Student: The target is a bacterial ferredoxin: MANKAEKWADNAPGKFYIDMNCDNCGLCITEAPDNIREGEDHSYIFKQPANDAELQAMRNAMDSCPTESIGDDGE
The starting antibody Fv, numbered sequentially along each chain, is: VH: EVQLVQSGGGLVKPGGSLRLSCAASGITLSRYSMSWVRQAPGKGLEWVSVIRRTGSTYYADSVKGRFTISRDNSKNTLYLQMNSLRAEDTAVYYCARLGTGSRKREPNNYWGQGTLVTVSS VL: DIQMTQSPSSLSASVGDRVTITCRASQSILHFLNWYQQKPGKAPKLLIYAADRLQSGVPSRFSGSGSETEFTLTISSLHPDDFATYYCQQSLGKPPITFGQGTKVEIK

Predicted structure:
């Protein structure tokens, strides 16, 4: 379960975040390439979803994350 | 302490229906992906269905269109509605939190006690 | 879909033996592999997660190794309590979630 108290600082502010449990597997980037980017040892959200297509892509990324490291209770 | 307590199994004729229940304590089901996994007598484990925390549901091909996974957050209970049952659906059904874990954190991995479903004429 | 193939399907061993079970994935699952132990009439019990991490409460004679497509569960010195069936399980992302067919470890 994603924990907003442990979210990475390089996430763009907003509803969605990636927490410190992320293993940097890249699956979330494949699902939401307009919002999630590879960092040094974790993925991070560089832009919050701006439309319905990006919001759906983010929900798909949440479903697909093996470590369940993507949360939606960031604010 | 986490407990997953199952109920609702039994003997049913082909074409019949059953609903399995899995009541949770010590864990809030709506915060996690929850699965059903079955095991036919003398056989291996077969994943049946998952409901994600987002509400998305997924099914094994062998049960699509016949089975429905759901949860009632107010009762902290997971369900599997099984319709159009066939002999090959005979199995012990487990509700499970199949937490993956990461190299950084130990998973939440919990199984119910299992419920036998027998589909026989 | 990601197929998981365990080897061997069964083995006979004596108390004190070193036991090795392998699991192959049809495509890379990185390190996202669980190993379970199951005894008759019981739910599976998690032994190893993330390919090589020991679950709390599991004896240290159990260990896991591997990544990508090739994984191994090792029991360094078999105990009477270890006669059981073992399953690998991939948990990389998208359903279907898949298990190996199982490896039964029996008394020689």
């Amino acid at each position: 379960m994603a924990n907003k108290a442990e979210k990475w600082a390089d996430n763009a502010p907003g509803k969605f975040y990636i927490d410190m449990n992320c293993d940097n597997c890249g699956l979330c980037i494949t699902e939401a390439p307009d919002n999630i980017r590879e960092g040094e040892d974790h993925s991070y959200i560089f832009k919050q979803p701006a439309n319905d297509a990006e919001l759906q892509a983010m929900r798909n990324a949440m479903d697909s994350c093996p470590t369940e490291s993507i949360g939606d209770d960031g604010e | 302490e986490v407990q997953l307590v199952q109920s609702g199994g039994g003997l049913v004729k082909p074409g019949g229906s059953l609903r399995l229940s899995c009541a949770a304590s010590g864990i809030t089901l709506s915060r996690y992906s929850m699965s059903w996994v079955r095991q036919a007598p003398g056989k291996g484990l077969e994943w049946v269905s998952v409901i994600r925390r987002t509400g998305s549901t997924y099914y094994a091909d062998s049960v699509k269109g016949r089975f429905t996974i759901s949860r009632d957050n107010s009762k902290n209970t997971l369900y599997l509605q099984m319709n159009s049952l066939r002999a090959e659906d005979t199995a012990v059904y487990y509700c499970a939190r199949l937490g993956t874990g990461s190299r950084k954190r130990e998973p939440n991995n919990y199984w119910g006690q299992g419920t036998l479903v027998t589909v026989s004429s | 879909d990601i197929q998981m193939t365990q080897s061997p399907s069964s083995l006979s061993a004596s108390v004190g033996d070193r036991v090795t079970i392998t699991c192959r994935a049809s495509q890379s699952i990185l390190h996202f592999l669980n190993w379970y132990q199951q005894k008759p009439g019981k739910a599976p019990k998690l032994l190893i997660y993330a390919a090589d991490r020991l679950q709390s409460g599991v004896p240290s004679r159990f260990s896991g190794s591997g990544s990508e497509t090739e994984f191994t569960l090792t029991i360094s010195s078999l105990h009477p309590d270890d006669f059981a069936t073992y399953y690998c399980q991939q948990s990389l992302g998208k359903p279907p979630i898949t298990f190996g067919q199982g490896t039964k470890v029996e008394i020689k």

Tutor: All structures and binding outcomes here are computer predictions, not measurements.

Student: What do heavy-chain R52K and K104R do?

Tutor: Predicted binding is stronger, and this becomes the parent sequence. In CDR-H2, Lys52 keeps arginine's hydrogen bond to the backbone of target Asp63. In CDR-H3, Arg104 only grazes target Trp8, Met20 and Asn21, where lysine made backbone hydrogen bonds to Met20 and Cys22. These contacts don't explain the gain.

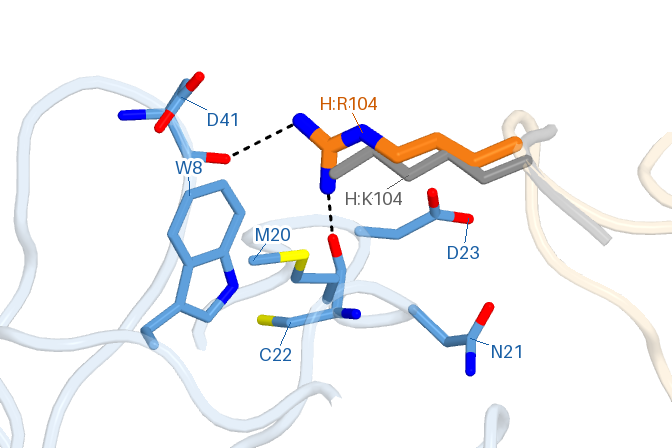
Heavy-chain K104R near target Trp8, Met20 and Asn21, with the old side chain gray, the new orange and target residues blue. Throughout, dashed lines are the polar contacts of just the one model drawn; a bond that most other predictions lack is treated as absent in the text.

Student: And heavy-chain T54I, S56T and G101L?

Tutor: They come out behind in the prediction. Thr54 and Ser56 both hydrogen-bonded to target Asp63. Ile54 can only pack there and Thr56 hardly reaches it, so the carboxylate loses two partners, a plausible cost. Leu101, like glycine, makes little contact.

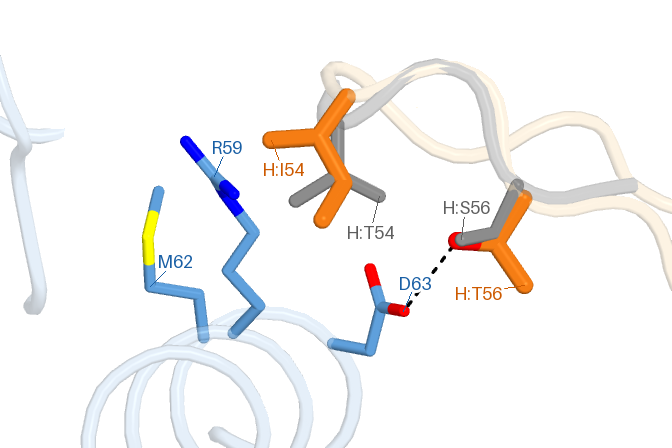
Heavy-chain T54I and S56T with target Arg59, Met62 and Asp63.

Student: What about heavy-chain R103A with light-chain G93P?

Tutor: Computed binding goes down. Ala103 loses the bond from its backbone to target Asp23. Pro93 settles against target Ser64 and Pro66, but the heavy chain's hydrogen bonds to target Glu68 and Pro66 disappear, so the rigid proline may shift the fit.

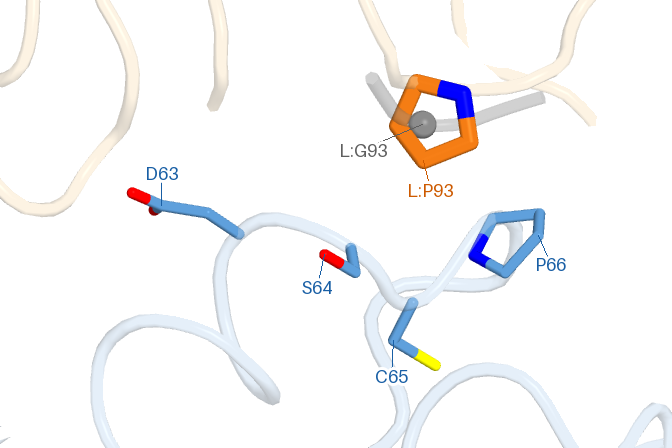
Light-chain G93P beside target Ser64 and Pro66.

Student: Heavy-chain S33L and T54K?

Tutor: They are predicted to destabilize the complex greatly, leaving no reliable pose. Ser33 hydrogen-bonded to target Glu68 and Thr54 to target Asp63. Replacing both small hydroxyl side chains with larger ones may crowd the interface.

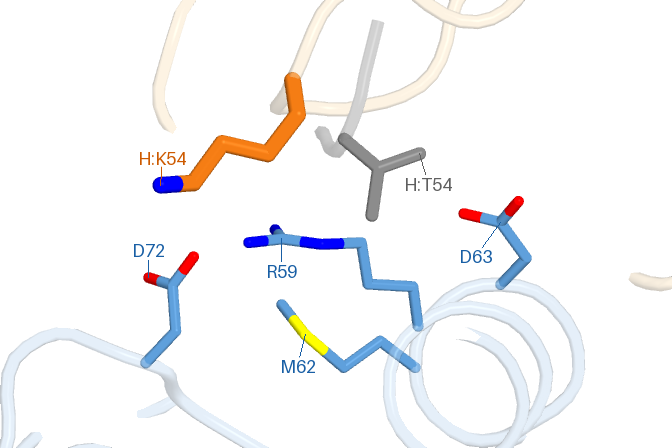
Heavy-chain T54K laid onto the parent's pose, near target Met62, Asp63 and Asp72.

Student: How do heavy-chain S33H and G101S fare with light-chain L92D?

Tutor: Predicted binding is far weaker, and the placement is uncertain. Histidine may be too bulky for serine's spot by target Glu68, while Asp92 puts a charge where leucine touched the target's nonpolar Leu27. Gly101 had little contact to lose.

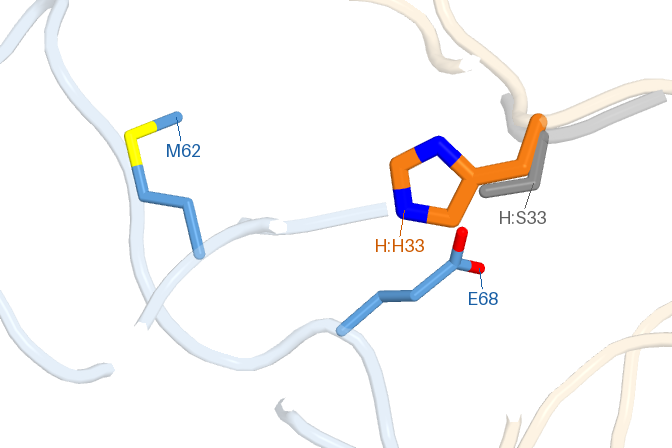
Heavy-chain S33H laid onto the parent's pose, near target Met62 and Glu68.

Student: Take heavy-chain R53K and R105S with light-chain H31Y.

Tutor: These are predicted to diminish binding. Lys53 still bonds to the backbone of target Ile70, and Tyr31 to target Asp23. Ser105 hydrogen-bonds to target Asn21 but gives up arginine's salt bridge to Glu6, making the lost charge a likely cause.

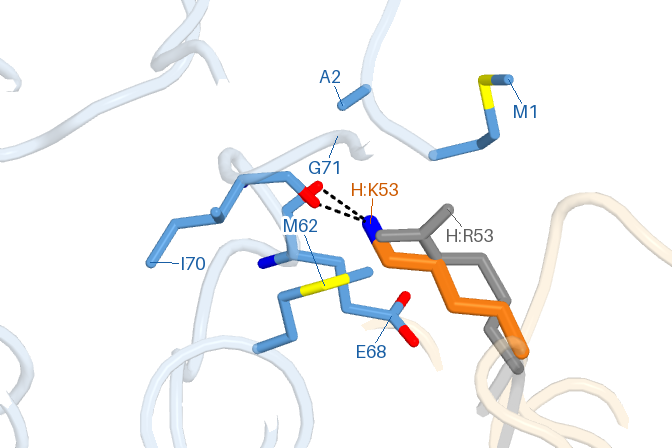
Heavy-chain R53K near target Glu68 and Ile70.

Student: What happens with heavy-chain S102L and light-chain K94D?

Tutor: The pair comes out behind in the prediction. Leu102 keeps serine's contact with target Asn21 but loses Thr67. Neither residue at light-chain 94 makes steady contact, though aspartate may be unwelcome near this acidic target.

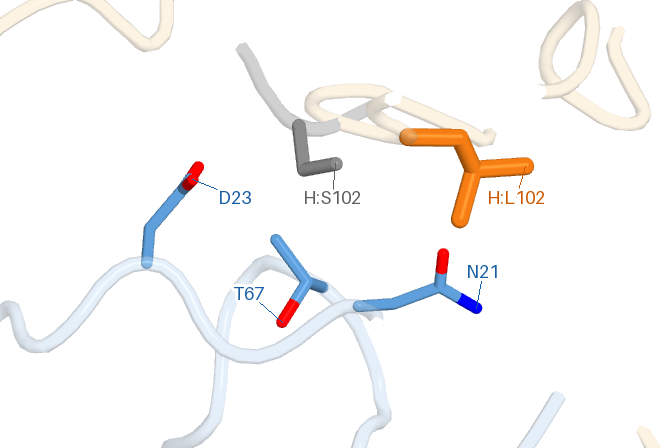
Heavy-chain S102L with target Asn21, Asp23 and Thr67.

Student: Heavy-chain R105K plus light-chain G93E?

Tutor: Computed binding is about level, so the parent sequence stays. Lys105 preserves the salt bridge to target Glu6 and the packing on Asn21, suggesting either positive side chain serves. Glu93 makes no lasting contact, and glycine made little.

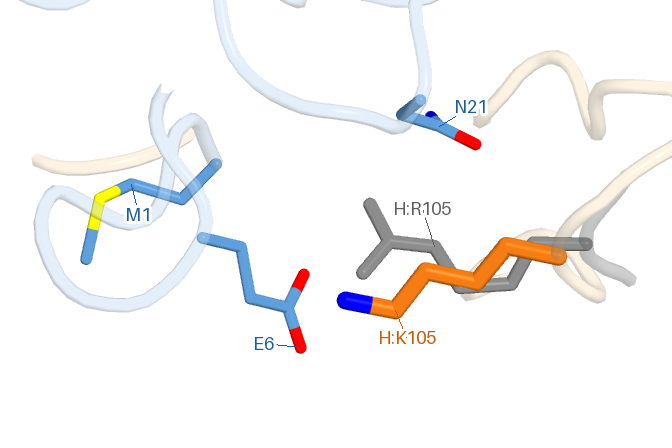
Heavy-chain R105K with target Glu6 and Asn21.

Student: And heavy-chain S56T with light-chain S91G?

Tutor: Predicted binding hardly changes, and neither is kept. Here Thr56 retains the hydrogen bond to target Asp63, so its loss in round two probably depended on the accompanying substitutions. Gly91, like serine, only brushes target Pro66.

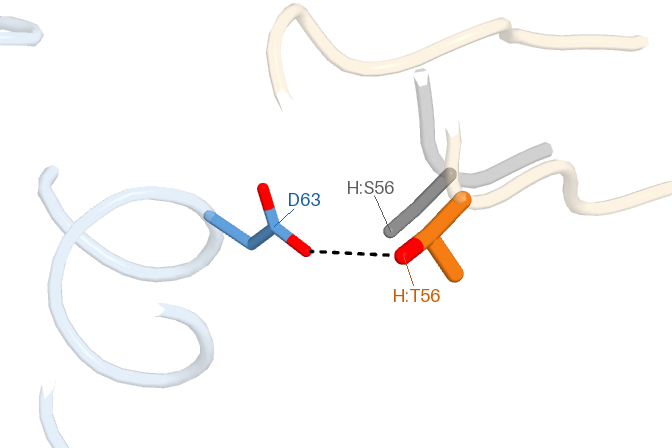
Heavy-chain S56T beside target Asp63.

Student: What about heavy-chain S56L with light-chain S91R?

Tutor: Computed binding goes down. Arg91 gains a salt bridge to target Glu68, and others form elsewhere. But Leu56 cannot hydrogen-bond to target Asp63, and heavy-chain Thr54 lets go of it too. New charge pairs apparently don't make up for those hydroxyl bonds.

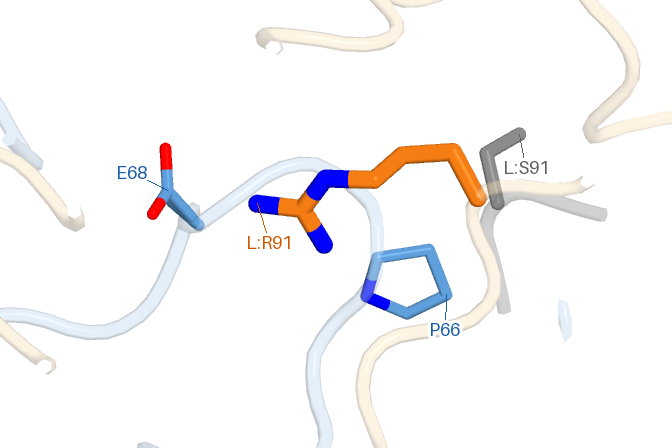
Light-chain S91R with target Pro66 and Glu68.

Student: Heavy-chain R105H and light-chain F32S?

Tutor: They fall far behind in the prediction, with no trustworthy pose. Mostly neutral histidine is a poor substitute in the salt bridge to target Glu6, and serine lacks the ring that covered target Cys25 and Pro66. Either could be responsible.

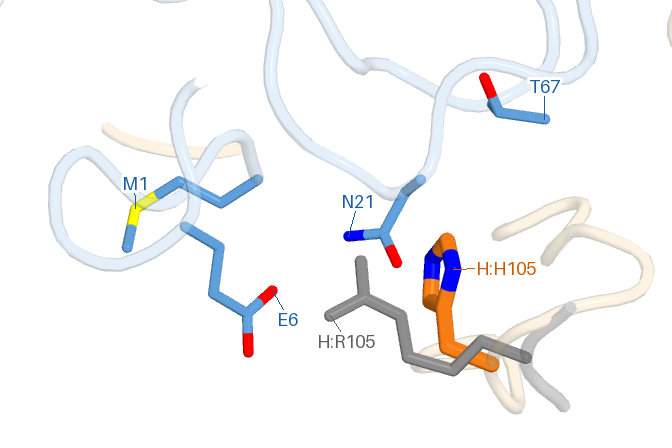
Heavy-chain R105H near target Glu6 and Asn21.

Student: How about heavy-chain R31P and Y32L?

Tutor: They are predicted to boost binding and enter the parent sequence. Both CDR-H1 positions pack on target Met1 before and after. Elsewhere, heavy-chain Arg53 trades its bond to target Ile70 for a salt bridge to Asp72, and light-chain Lys94 reaches target Ser64, so the benefit may be indirect.

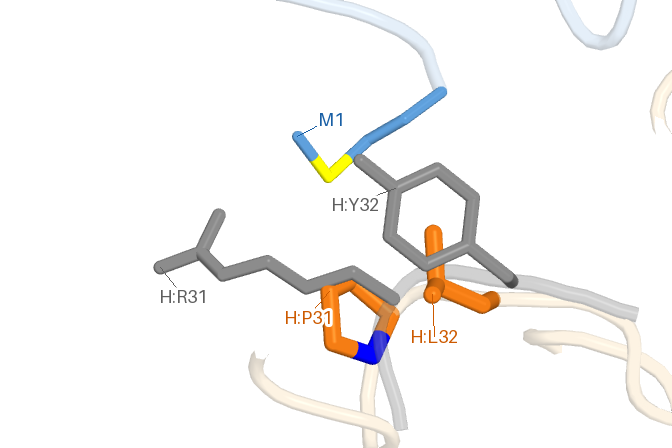
Heavy-chain R31P and Y32L beside target Met1.

Student: Then heavy-chain L32I with light-chain G93S?

Tutor: The prediction is about even, so the parent sequence stands. Isoleucine packs on target Met1 as leucine does. Ser93 adds a hydrogen bond to the backbone of target Asp63, perhaps offset by light-chain Lys94 losing a salt bridge to target Glu31.

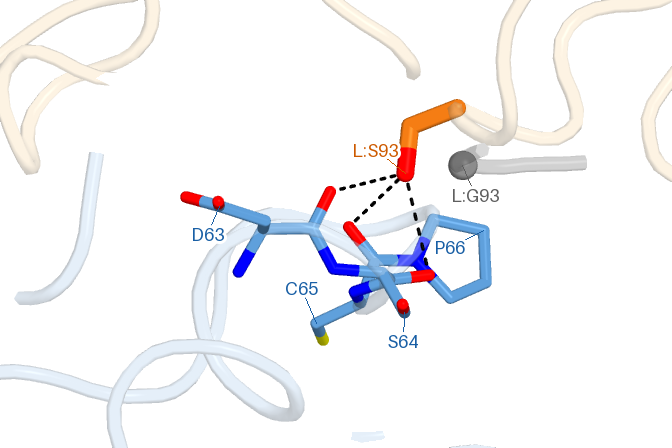
Light-chain G93S near target Asp63 and Ser64.

Student: What do heavy-chain T54K and Y58N do?

Tutor: Predicted binding is much weaker. Lys54 leaves target Met62 and Asp63 for a salt bridge with Asp72, Asn58 loses tyrosine's hydrogen bond to Asp63, and heavy-chain Ser56 loses its own. Stripping that aspartate of partners again looks costly.

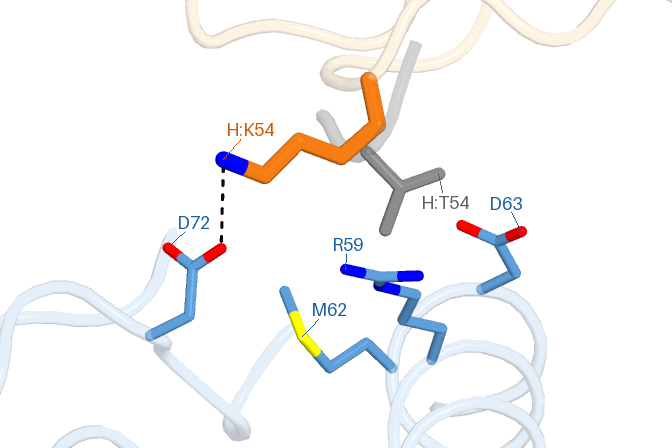
Heavy-chain T54K with target Met62, Asp63 and Asp72.

Student: Heavy-chain R53T with light-chain F32V?

Tutor: Computed binding drops. Short, neutral Thr53 forfeits salt bridges to target Asp72 and Asp73. Val32 touches only target Pro66, whereas phenylalanine also covered Cys25 and Thr67. Both losses could contribute.

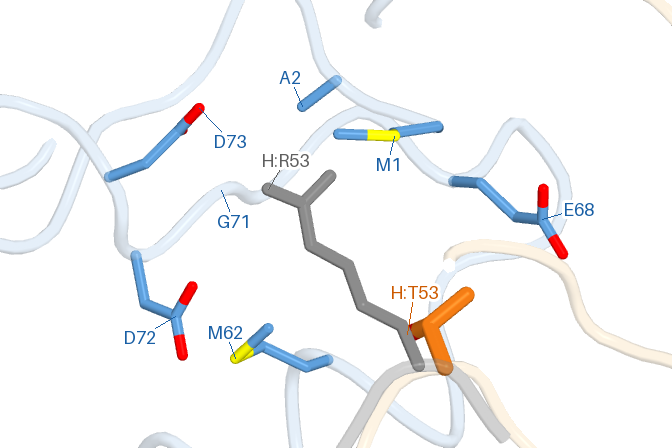
Heavy-chain R53T near target Met62, Asp72 and Asp73.

Student: And light-chain F32K and K94H?

Tutor: They are predicted to destabilize the complex severely, and the pose is unreliable. Charged, flexible lysine probably suits the patch at target Cys25 and Pro66 less than a flat ring does. His94 also replaces the lysine that paired with target Glu31.

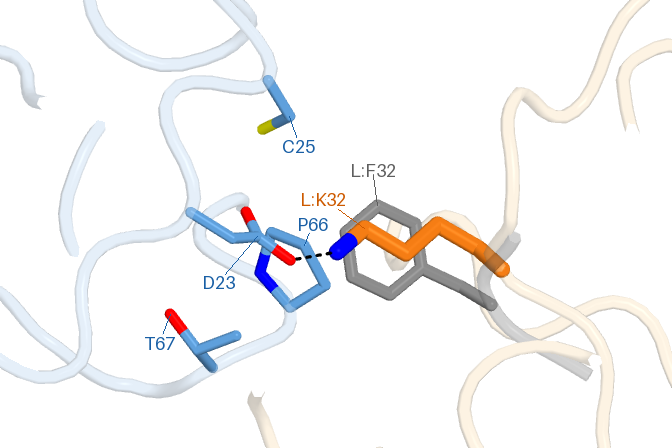
Light-chain F32K near target Cys25, Pro66 and Thr67.

Student: What about heavy-chain P31K and R97K with light-chain S91Y?

Tutor: These come out ahead in the prediction and join the parent sequence. Lys31 still packs on target Met1, and Lys97 keeps the salt bridge to target Glu68. Tyr91 rests on target Pro66, which serine scarcely reached, and heavy-chain Thr100 gains a hydrogen bond to Glu68. Aromatic rings pack well against proline, but no substitution can be credited alone.

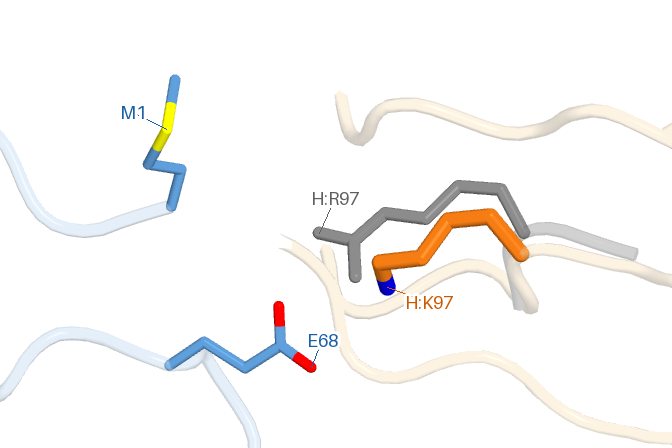
Heavy-chain R97K with target Met1 and Glu68.

Student: Heavy-chain K31M and T54F with light-chain F32N?

Tutor: Computed binding goes down sharply. Met31 still touches target Met1. Phe54 keeps threonine's packing but cannot hydrogen-bond to target Asp63, while Asn32 bonds to target Asp23 but loses Cys25 and Thr67. Heavy-chain Ser33 also releases target Glu68. Several anchors seem to loosen together.

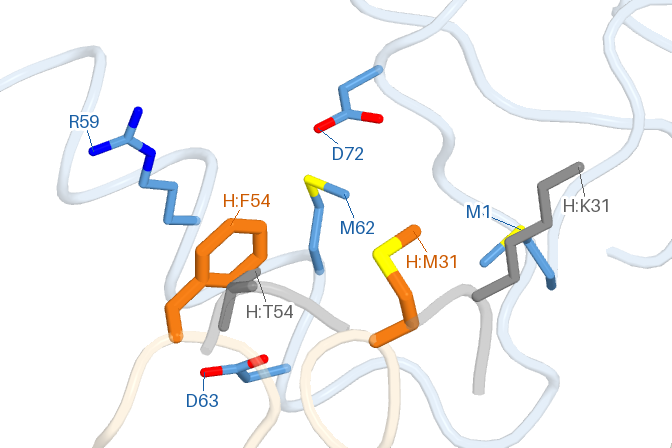
Heavy-chain T54F and K31M with target Met1, Met62 and Asp63.

Student: Which design is best overall?

Tutor: The one from round seventeen, with a confidently modelled interface and far stronger predicted binding than the start. It carries heavy-chain R31K, Y32L, R52K, R97K and K104R, and light-chain S91Y: VH: EVQLVQSGGGLVKPGGSLRLSCAASGITLSKLSMSWVRQAPGKGLEWVSVIKRTGSTYYADSVKGRFTISRDNSKNTLYLQMNSLRAEDTAVYYCAKLGTGSRRREPNNYWGQGTLVTVSS VL: DIQMTQSPSSLSASVGDRVTITCRASQSILHFLNWYQQKPGKAPKLLIYAADRLQSGVPSRFSGSGSETEFTLTISSLHPDDFATYYCQQYLGKPPITFGQGTKVEIK

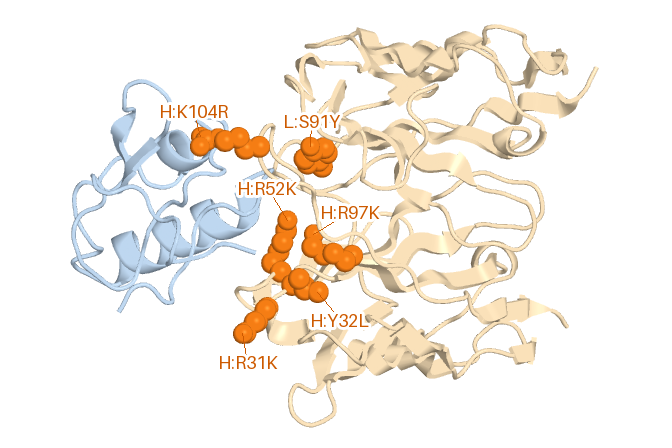
The final complex, with the target pale blue, the binder pale orange and side chains that differ from the start as orange spheres.

Student: So what does this target want from a binder?

Tutor: The predictions favor hydrogen-bond donors around its acidic residues. Heavy-chain Lys52, Thr54, Ser56 and Tyr58 surround target Asp63, and heavy-chain Ser33, Lys97 and Thr100 hold target Glu68. Heavy-chain 53 and 105 appear to suit long, positive side chains, while heavy-chain Arg103 and light-chain His31 meet target Asp23.

They also favor nonpolar cover, with light-chain Phe32 and Tyr91 on target Pro66 and light-chain Leu92 on target Leu27. Heavy-chain 31 and 32 tolerate varied side chains against target Met1.

Since the substitutions came in groups, the warnings are inferences: avoid enlarging heavy-chain Ser33, losing the hydroxyl at heavy-chain 54 or 56, or removing the ring at light-chain 32, even for a new salt bridge or hydrogen bond.